Scientist: The target is a PqqD family protein from an unclassified Sphingomonas, and the binder is a nanobody, numbered sequentially along its chain.

Target: MTITDDMMISQTGNALSTEIDGEAVLIGLETGRYFGLDSIGTEIWRRIEQPCRLDRLCTDLAEAFEGDPAMITAETRAFLALLVERDLARAA

Starting design: QVQLQESGGGLVAAGGSLRLSCAASGNTFRINIMGWYRQAPGKERELVASIFSSGLAAYADSVKGRFTISRDNAKNTVYLAMASLKPEDTAVYYCAAHELERSDDGPMWLVDPEYWGQGTQVTVSS

Backbone model:
């Protein structure tokens, strides 16, 4: 599934999360698998607690983090695809 | 360099209660997550409950409302209080612990349990 700029991205509720030293740790409730997130992944995770448009998310992240906006956008899309694949996020 | 020792398993009638304990020893400084898994004969090992160092707990749907995980950080011990036991709860119960090691590869990585206990048998008779 290709995630497009006008899609709304949100957490599925199929994981519990906490933060340890500013980085999120997730447990997928159906699979019992744990995932660690780095600081950028943690920020993305926080921002999709409520539905958010992909284009707005990427714009906001490019303002919040140092780096090439095009790379931030590409990495965000790749990360979100992983979350959707693992049923931790949904795109609609 | 971390050892986990389970205790408290046994035979119990349906509807009964048991309390499992798991004591961690050795270099436990880096342990952030502890939990219980179970494996019934012919089935895959599955998560039962886990607890983060923050105290946040997670439960499998099949045990929610019946099982309670807790931890005593001073003793490096986690407990699983099991109530309203059913025959389908029959399994070997394993304690597991996780060290959180950041991966160099990307924004998300799998955190598998690093340490496992030997297991304690729980048998629930009908």
């Amino acid at each position: 599934m290709t995630i497009t700029d006008d899609m709304m991205i949100s957490q599925t509720g199929n994981a519990l999360s906490t933060e340890i030293d500013g980085e999120a740790v997730l447990i997928g409730l159906e699979t019992g698998r744990y995932f660690g997130l780095d600081s950028i992944g943690t920020e993305i995770w926080r921002r999709i607690e409520q539905p958010c448009r992909l284009d707005r998310l990427c714009t906001d992240l490019a303002e919040a983090f140092e780096g090439d906006p095009a790379m931030i956008t590409a990495e965000t899309r790749a990360f979100l695809a992983l979350l959707v694949e693992r049923d931790l996020a949904r795109a609609a | 360099q971390v050892q986990l020792q389970e205790s408290g398993g046994g035979l119990v009638a349906a509807g009964g209660s048991l309390r499992l304990s798991c004591a961690a020893s050795g270099n436990t400084f880096r342990i952030n997550i502890m939990g219980w898994y179970r494996q019934a004969p012919g089935k895959e090992r599955e998560l039962v409950a886990s607890i983060f160092s923050s105290g946040l707990a997670a439960y499998a749907d099949s045990v929610k409302g019946r099982f309670t995980i807790s931890r005593d950080n001073a003793k490096n011990t986690v407990y699983l209080a099991m109530a309203s036991l059913k025959p389908e709860d029959t399994a070997v119960y394993y304690c597991a612990a996780h060290e959180l090691e950041r991966s160099d590869d990307g924004p998300m990585w799998l955190v598998d349990p690093e340490y496992w206990g030997q297991g304690t048998q729980v048998t629930v008779s009908s």

How does the nanobody sit?

Colleague: Its CDR3 runs along a target strand, forming backbone hydrogen bonds with the target's Tyr34, Gly36 and Asp38. Binder Met108 lies in a hydrophobic patch between that strand and a helix, while Phe52 in CDR2 covers the neighboring sheet. All structures and binding outcomes here are computer predictions, not measurements.

Scientist: Take F52L+H98R+M108L. Phe52 touches target Thr18, Val25, Ile27 and Tyr34. In CDR3, His98 meets target Tyr34, and Met108 meets Phe35, Leu37, Phe79 and Leu82. True or false: these mutations would favor binding.

Colleague: False; they are predicted to disfavor it, so the parent sequence stays. No reliable placement emerges, and the three effects cannot be separated.

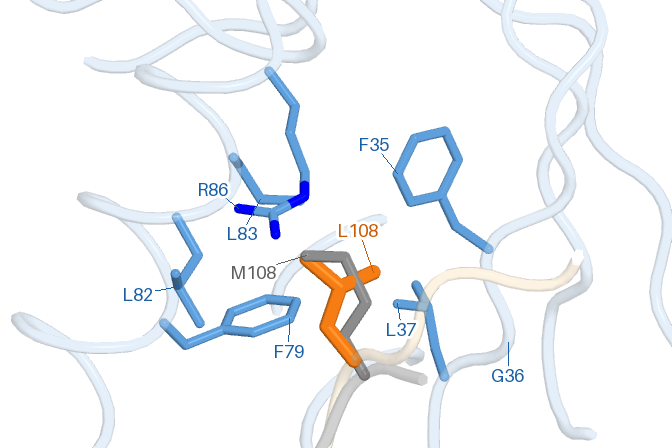
M108L near target Phe35, Leu37, Phe79 and Leu82, with the old side chain gray, the new one orange and target residues blue. Only one of the repeated predictions is pictured each time, with dashes for its possible hydrogen bonds; the text follows the consensus of the predictions, so the two can differ.

Scientist: Leu56 in CDR2 grazes target Ser17 and Thr18. Trp109 in CDR3 lies along target Gly36, Leu37 and Asp38, bonding to Gly36 through its backbone. Does L56E+W109L raise, lower or preserve binding?

Colleague: It lowers predicted binding and is dropped. The new contacts are uncertain, though losing tryptophan's broad surface may contribute.

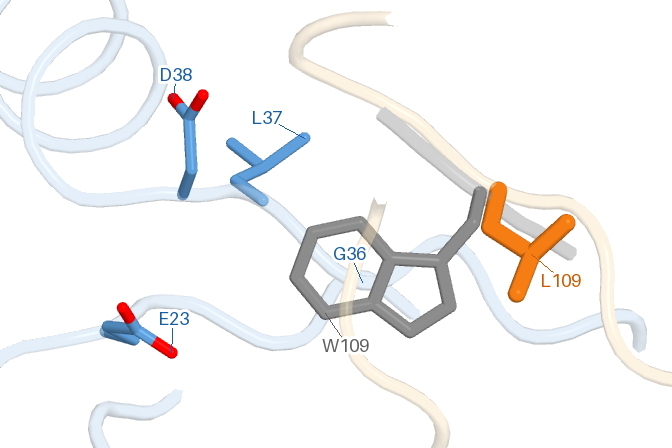
W109L beside target Gly36, Leu37 and Asp38.

Scientist: Suppose someone swaps in F52Y+V111L. Phe52 covers the sheet, while Val111 in CDR3 touches target Tyr34 and Phe35 and pairs with the Tyr34 backbone. Is that an upgrade?

Colleague: No, a predicted downgrade, and it is not kept. A hydroxyl may be unwelcome on that largely nonpolar surface, or leucine may fit poorly, but there is no trustworthy structure to decide.

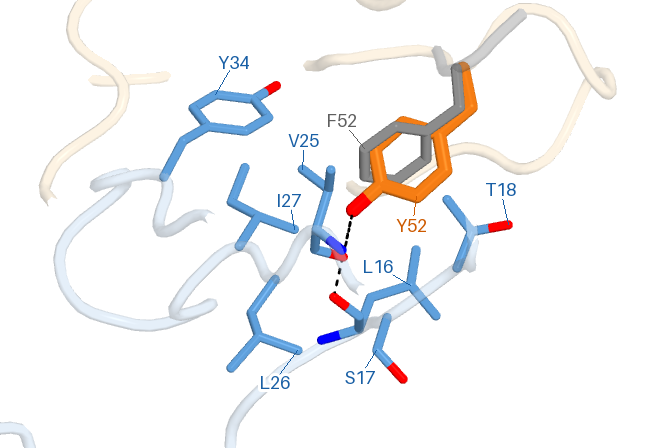
F52Y among target Thr18, Val25, Ile27 and Tyr34.

Scientist: Ser50 in CDR2 hydrogen-bonds to target Tyr34. In CDR3, Leu100 rests on target Ile20 and Val25, and Gly106 brushes Asp38. What is your verdict on S50A+L100N+G106E: help, hindrance or neither?

Colleague: A hindrance to modelled binding, so the parent sequence stands. The geometry is unresolved. Removing a hydroxyl, making a hydrophobic contact polar or putting an acid near target Asp38 could each cost something.

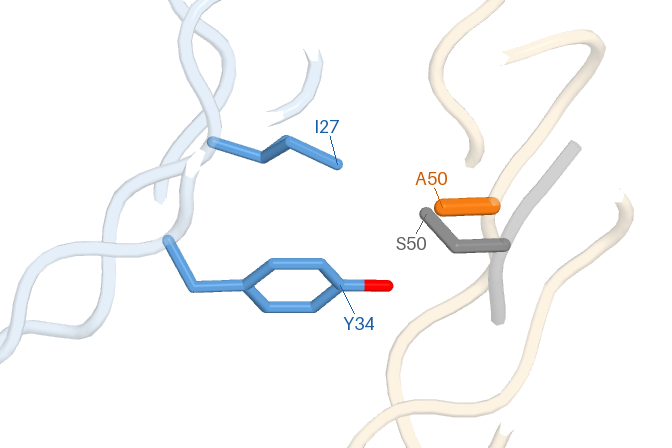
S50A with target Ile27 and Tyr34.

Scientist: True or false: M108F alone, replacing the methionine against target Phe35, Leu37, Phe79 and Leu82, would favor binding.

Colleague: False; computed binding weakens, and methionine stays. The binder cannot be placed with confidence. Perhaps a rigid ring is too bulky for this patch, despite being hydrophobic.

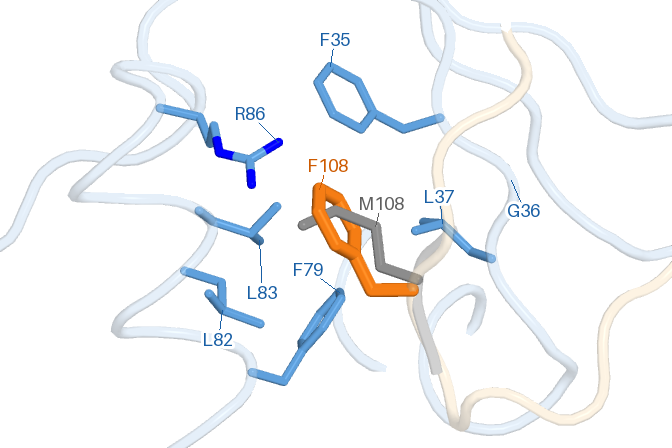
M108F facing target Phe35, Leu37, Phe79 and Leu82.

Scientist: Ser54 in CDR2 just reaches target Thr18. Pro107 in CDR3 touches target Phe79 and bonds to the Asp38 backbone. Does S54H+P107R raise, lower or preserve binding?

Colleague: It raises predicted binding and becomes the parent sequence. His54 contacts and hydrogen-bonds to target Thr18. Arg107 keeps proline's contacts, lies against target Asp38, Ile40 and Gly41, and forms salt bridges with Asp38 and Glu75. Binder Asn32 loses target Ile20. A long, positive side chain plausibly suits those acids, though either mutation could contribute.

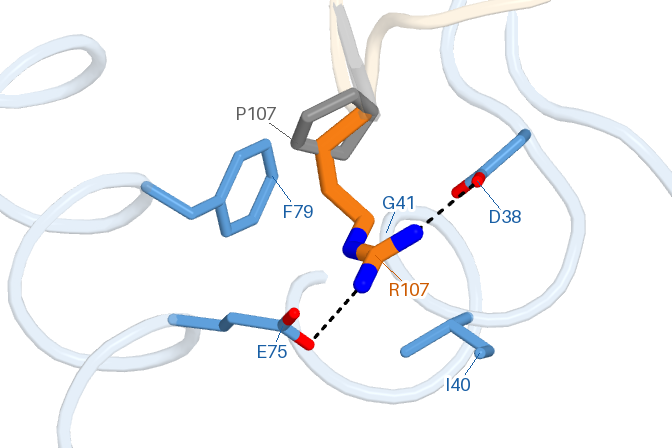
P107R with target Asp38, Ile40, Gly41, Glu75 and Phe79.

Scientist: Suppose H54N replaces that histidine on target Thr18. Would that be an upgrade?

Colleague: No, more of a wash in the predictions, so His54 remains. Asn54 keeps the hydrogen bond but loses the packing, while binder framework Tyr37 gains a hydrogen bond to the target's Gly32 backbone. The polar contact may matter more than the ring.

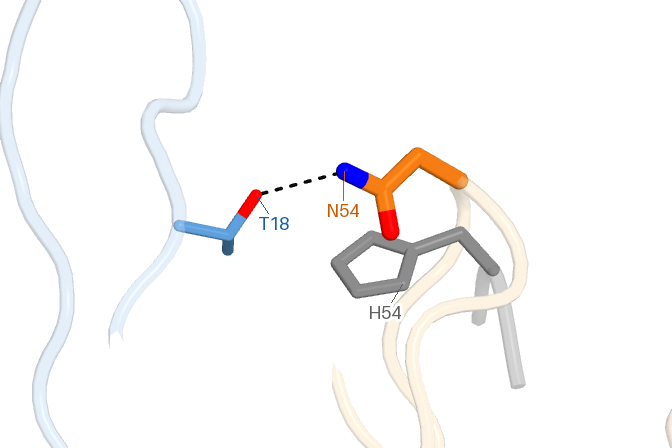
H54N next to target Thr18.

Scientist: Ser50 bonds to target Tyr34, Ala58 in CDR2 touches target Ile27, and Trp109 spans target Gly36 to Asp38. Is S50F+A58F+W109M a help, a hindrance or neither?

Colleague: A large predicted hindrance, and it is discarded. No dependable arrangement emerges. Rings replacing small residues may crowd the sheet, and methionine offers less surface than tryptophan.

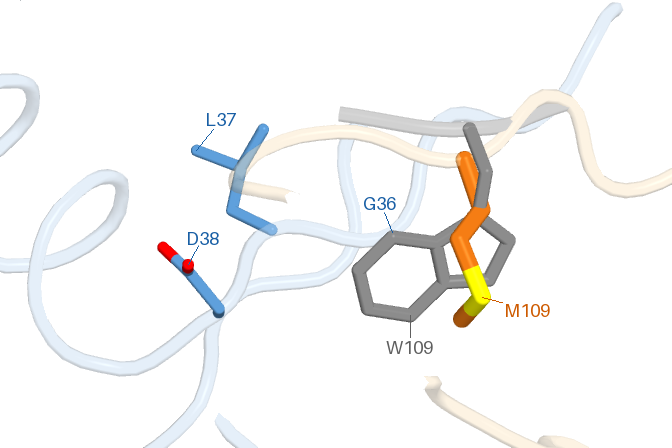
W109M alongside target Gly36, Leu37 and Asp38.

Scientist: In the parent sequence, Leu56 now leans on target Leu16. True or false: L56F would favor binding.

Colleague: True, by a large predicted margin, and it is carried forward. Phe56 lies against target Ser17 and Thr18. Binder His54 also reaches target Ile20, and binder Tyr37 bonds to the target's Gly32 backbone. The flat ring probably covers this strand better and helps seat CDR2.

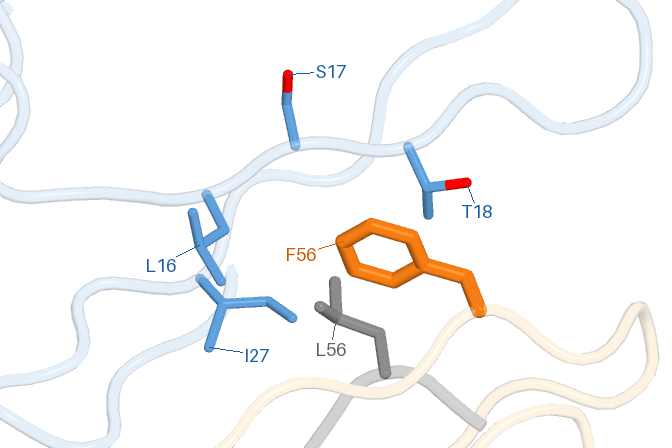
L56F over target Leu16, Ser17 and Thr18.

Scientist: Phe52 now contacts target Thr18, Ile20, Val25 and Ile27, and His54 meets Thr18 and Ile20. Asp112 in CDR3 forms a salt bridge with target Arg33 and bonds to the Tyr34 backbone. Does F52L+H54W+D112E raise, lower or preserve binding?

Colleague: It lowers computed binding sharply and is set aside. Leu52 touches only target Tyr34, Trp54 keeps the packing without the hydrogen bond, and Glu112 has no lasting contact. Binder Ala58 gains target Ile27, but Val111 loses target Phe35. Each mutation gives something up, so the cost may be shared.

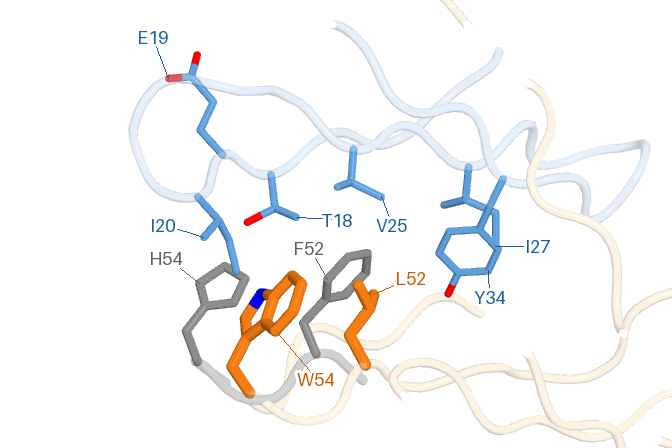
F52L and H54W with target Thr18, Ile20, Val25, Ile27 and Tyr34.

Scientist: Suppose someone tries S50D+R107P, changing the serine bonded to target Tyr34 and the arginine bridging target Asp38 and Glu75. An upgrade?

Colleague: No, a large predicted downgrade, so the parent sequence holds. Asp50 retains the Tyr34 contacts. Pro107 keeps the backbone bond and target Phe79 but loses the salt bridges and other packing. That loss is a likely cause, although burying a charge at position 50 could also hurt.

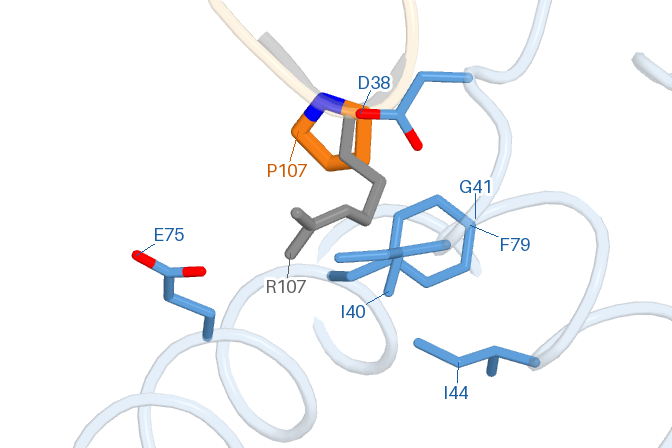
R107P near target Asp38, Ile40, Glu75 and Phe79.

Scientist: In CDR3, Leu110 rests against target Arg33 and Phe35, and Val111 against Tyr34 and Phe35. Your verdict on L110D+V111I: help, hindrance or neither?

Colleague: A help to predicted binding, making this the parent sequence. Asp110 forms a salt bridge with target Arg33 and still touches Phe35. Ile111 keeps valine's contacts and adds target Val25 and Gly36. Binder Leu100 and Met108 also gain target Ile20 and Arg86, respectively. Charge pairing and fuller packing may both contribute.

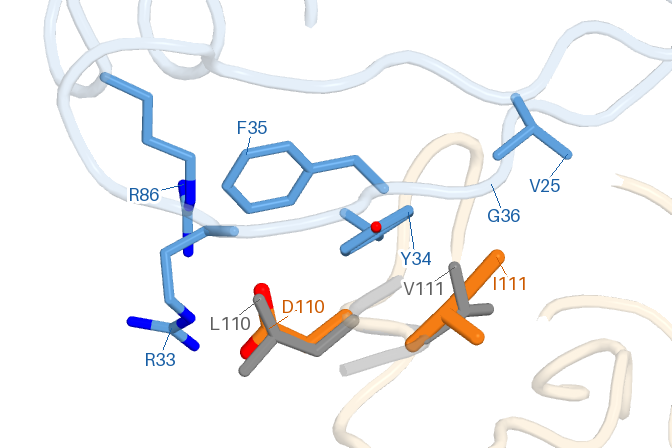
L110D and V111I with target Val25, Arg33, Tyr34, Phe35 and Gly36.

Scientist: Phe56 now covers target Leu16, Ser17 and Thr18, while Tyr59 in CDR2 skims target Leu29. True or false: F56W+Y59P would favor binding.

Colleague: False; it is expected to disfavor binding strongly, and is dropped. Trp56 adds target Ile27 and Pro59 grazes Leu16, but binder Phe52 loses target Ile20 and Arg107 loses its packing against target Asp38. Proline may distort the binder's strand, or the larger ring may shift the fit.

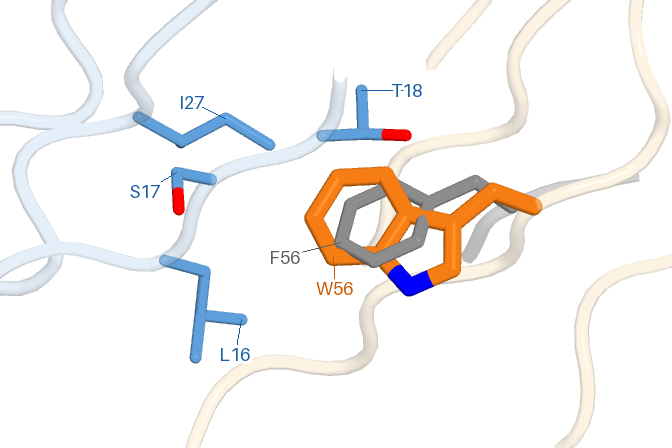
F56W above target Leu16, Ser17, Thr18 and Ile27.

Scientist: Ser53 in CDR2 has no consistent partner, His98 touches target Tyr34, and Met108 contacts target Phe35, Leu37, Phe79, Leu82, Leu83 and Arg86. Does S53N+H98L+M108I raise, lower or preserve binding?

Colleague: It raises modelled binding, and all three are carried forward. Asn53 remains unengaged, Leu98 keeps target Tyr34, and Ile108 holds the patch except for Leu83 and Arg86. Binder Ile111 loses target Val25, and Asp112 loses its salt bridge to target Arg33. These contacts do not explain the gain.

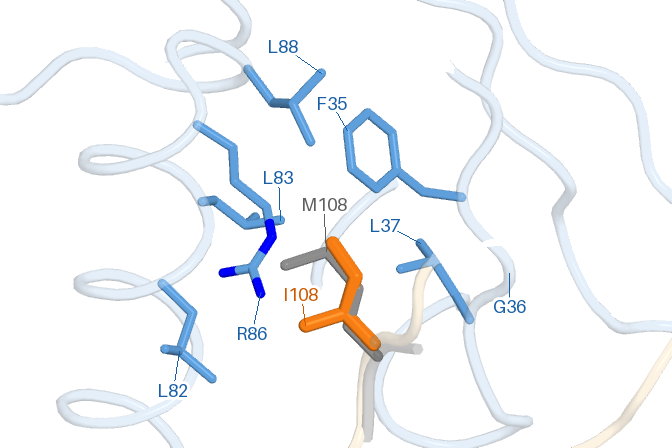
M108I among target Phe35, Leu37, Leu82, Leu83 and Arg86.

Scientist: Suppose F56I+L98F replaces the ring over target Leu16, Ser17 and Thr18 and the leucine against target Tyr34. Is that an upgrade?

Colleague: No, a steep predicted downgrade, and neither is kept. Ile56 reaches only target Leu16, Phe98 still meets Tyr34, and binder His54 loses target Ile20. New contacts from binder Ala58, Leu100 and Arg102 do not compensate. Reduced strand coverage is a plausible cause, though Phe98 may share responsibility.

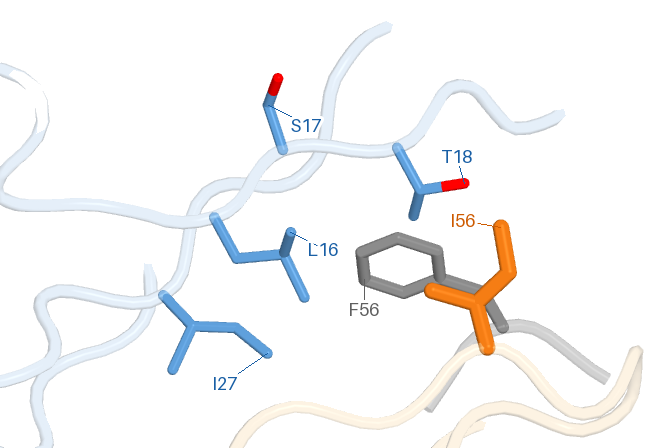
F56I beside target Leu16, Ser17 and Thr18.

Scientist: Ala58 only brushes target Leu16, Ile27 and Leu29. Would you call A58I a help, a hindrance or neither?

Colleague: A hindrance to computed binding, so alanine stays. Ile58 presses on target Leu16 and Ile27, and binder Leu100 gains target Val25. However, binder Ser50 and His54 lose packing against target Tyr34 and Ile20, respectively. The added bulk may prop CDR2 away from the sheet.

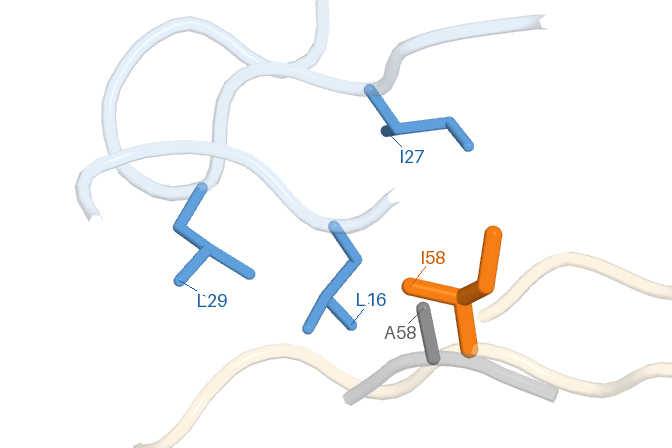
A58I with target Leu16, Ile27 and Leu29.

Scientist: Which design comes out best overall?

Colleague: The one carrying S53N+S54H+L56F+H98L+P107R+M108I+L110D+V111I. It is predicted to bind far better than the start, with a confidently modelled interface.

Final design: QVQLQESGGGLVAAGGSLRLSCAASGNTFRINIMGWYRQAPGKERELVASIFNHGFAAYADSVKGRFTISRDNAKNTVYLAMASLKPEDTAVYYCAALELERSDDGRIWDIDPEYWGQGTQVTVSS

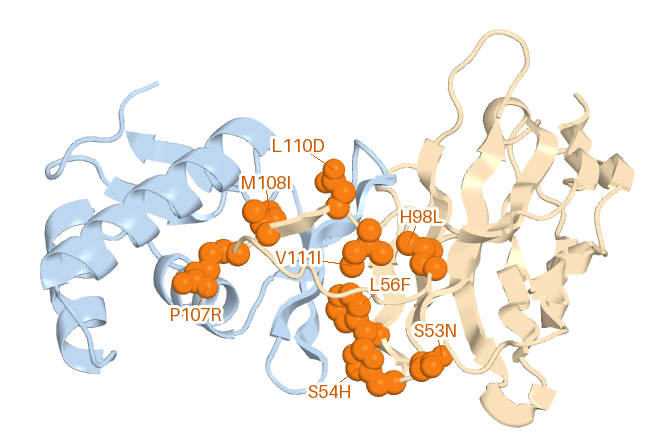
The whole final complex, with the target pale blue, the binder pale orange and side chains that differ from the start as orange spheres.

Scientist: What does this target want from a binder?

Colleague: The predictions favor a CDR3 whose backbone pairs with target Tyr34, Gly36 and Asp38. Along it, Arg107 meets target Asp38 and Glu75, Asp110 meets target Arg33, and Ile108, Trp109 and Ile111 supply hydrophobic packing. In CDR2, they favor Phe52 and Phe56 across the sheet, a hydrogen-bonding residue at 54 for target Thr18, and small residues at 50 and 58.

The clearest evidence comes from single mutations, which favor phenylalanine over leucine at 56 and argue against phenylalanine at 108 or isoleucine at 58. Designs that replace Phe52, Arg107 or Trp109, or put proline at 59, are also predicted to bind less well, but those warnings are softer because other mutations accompany them.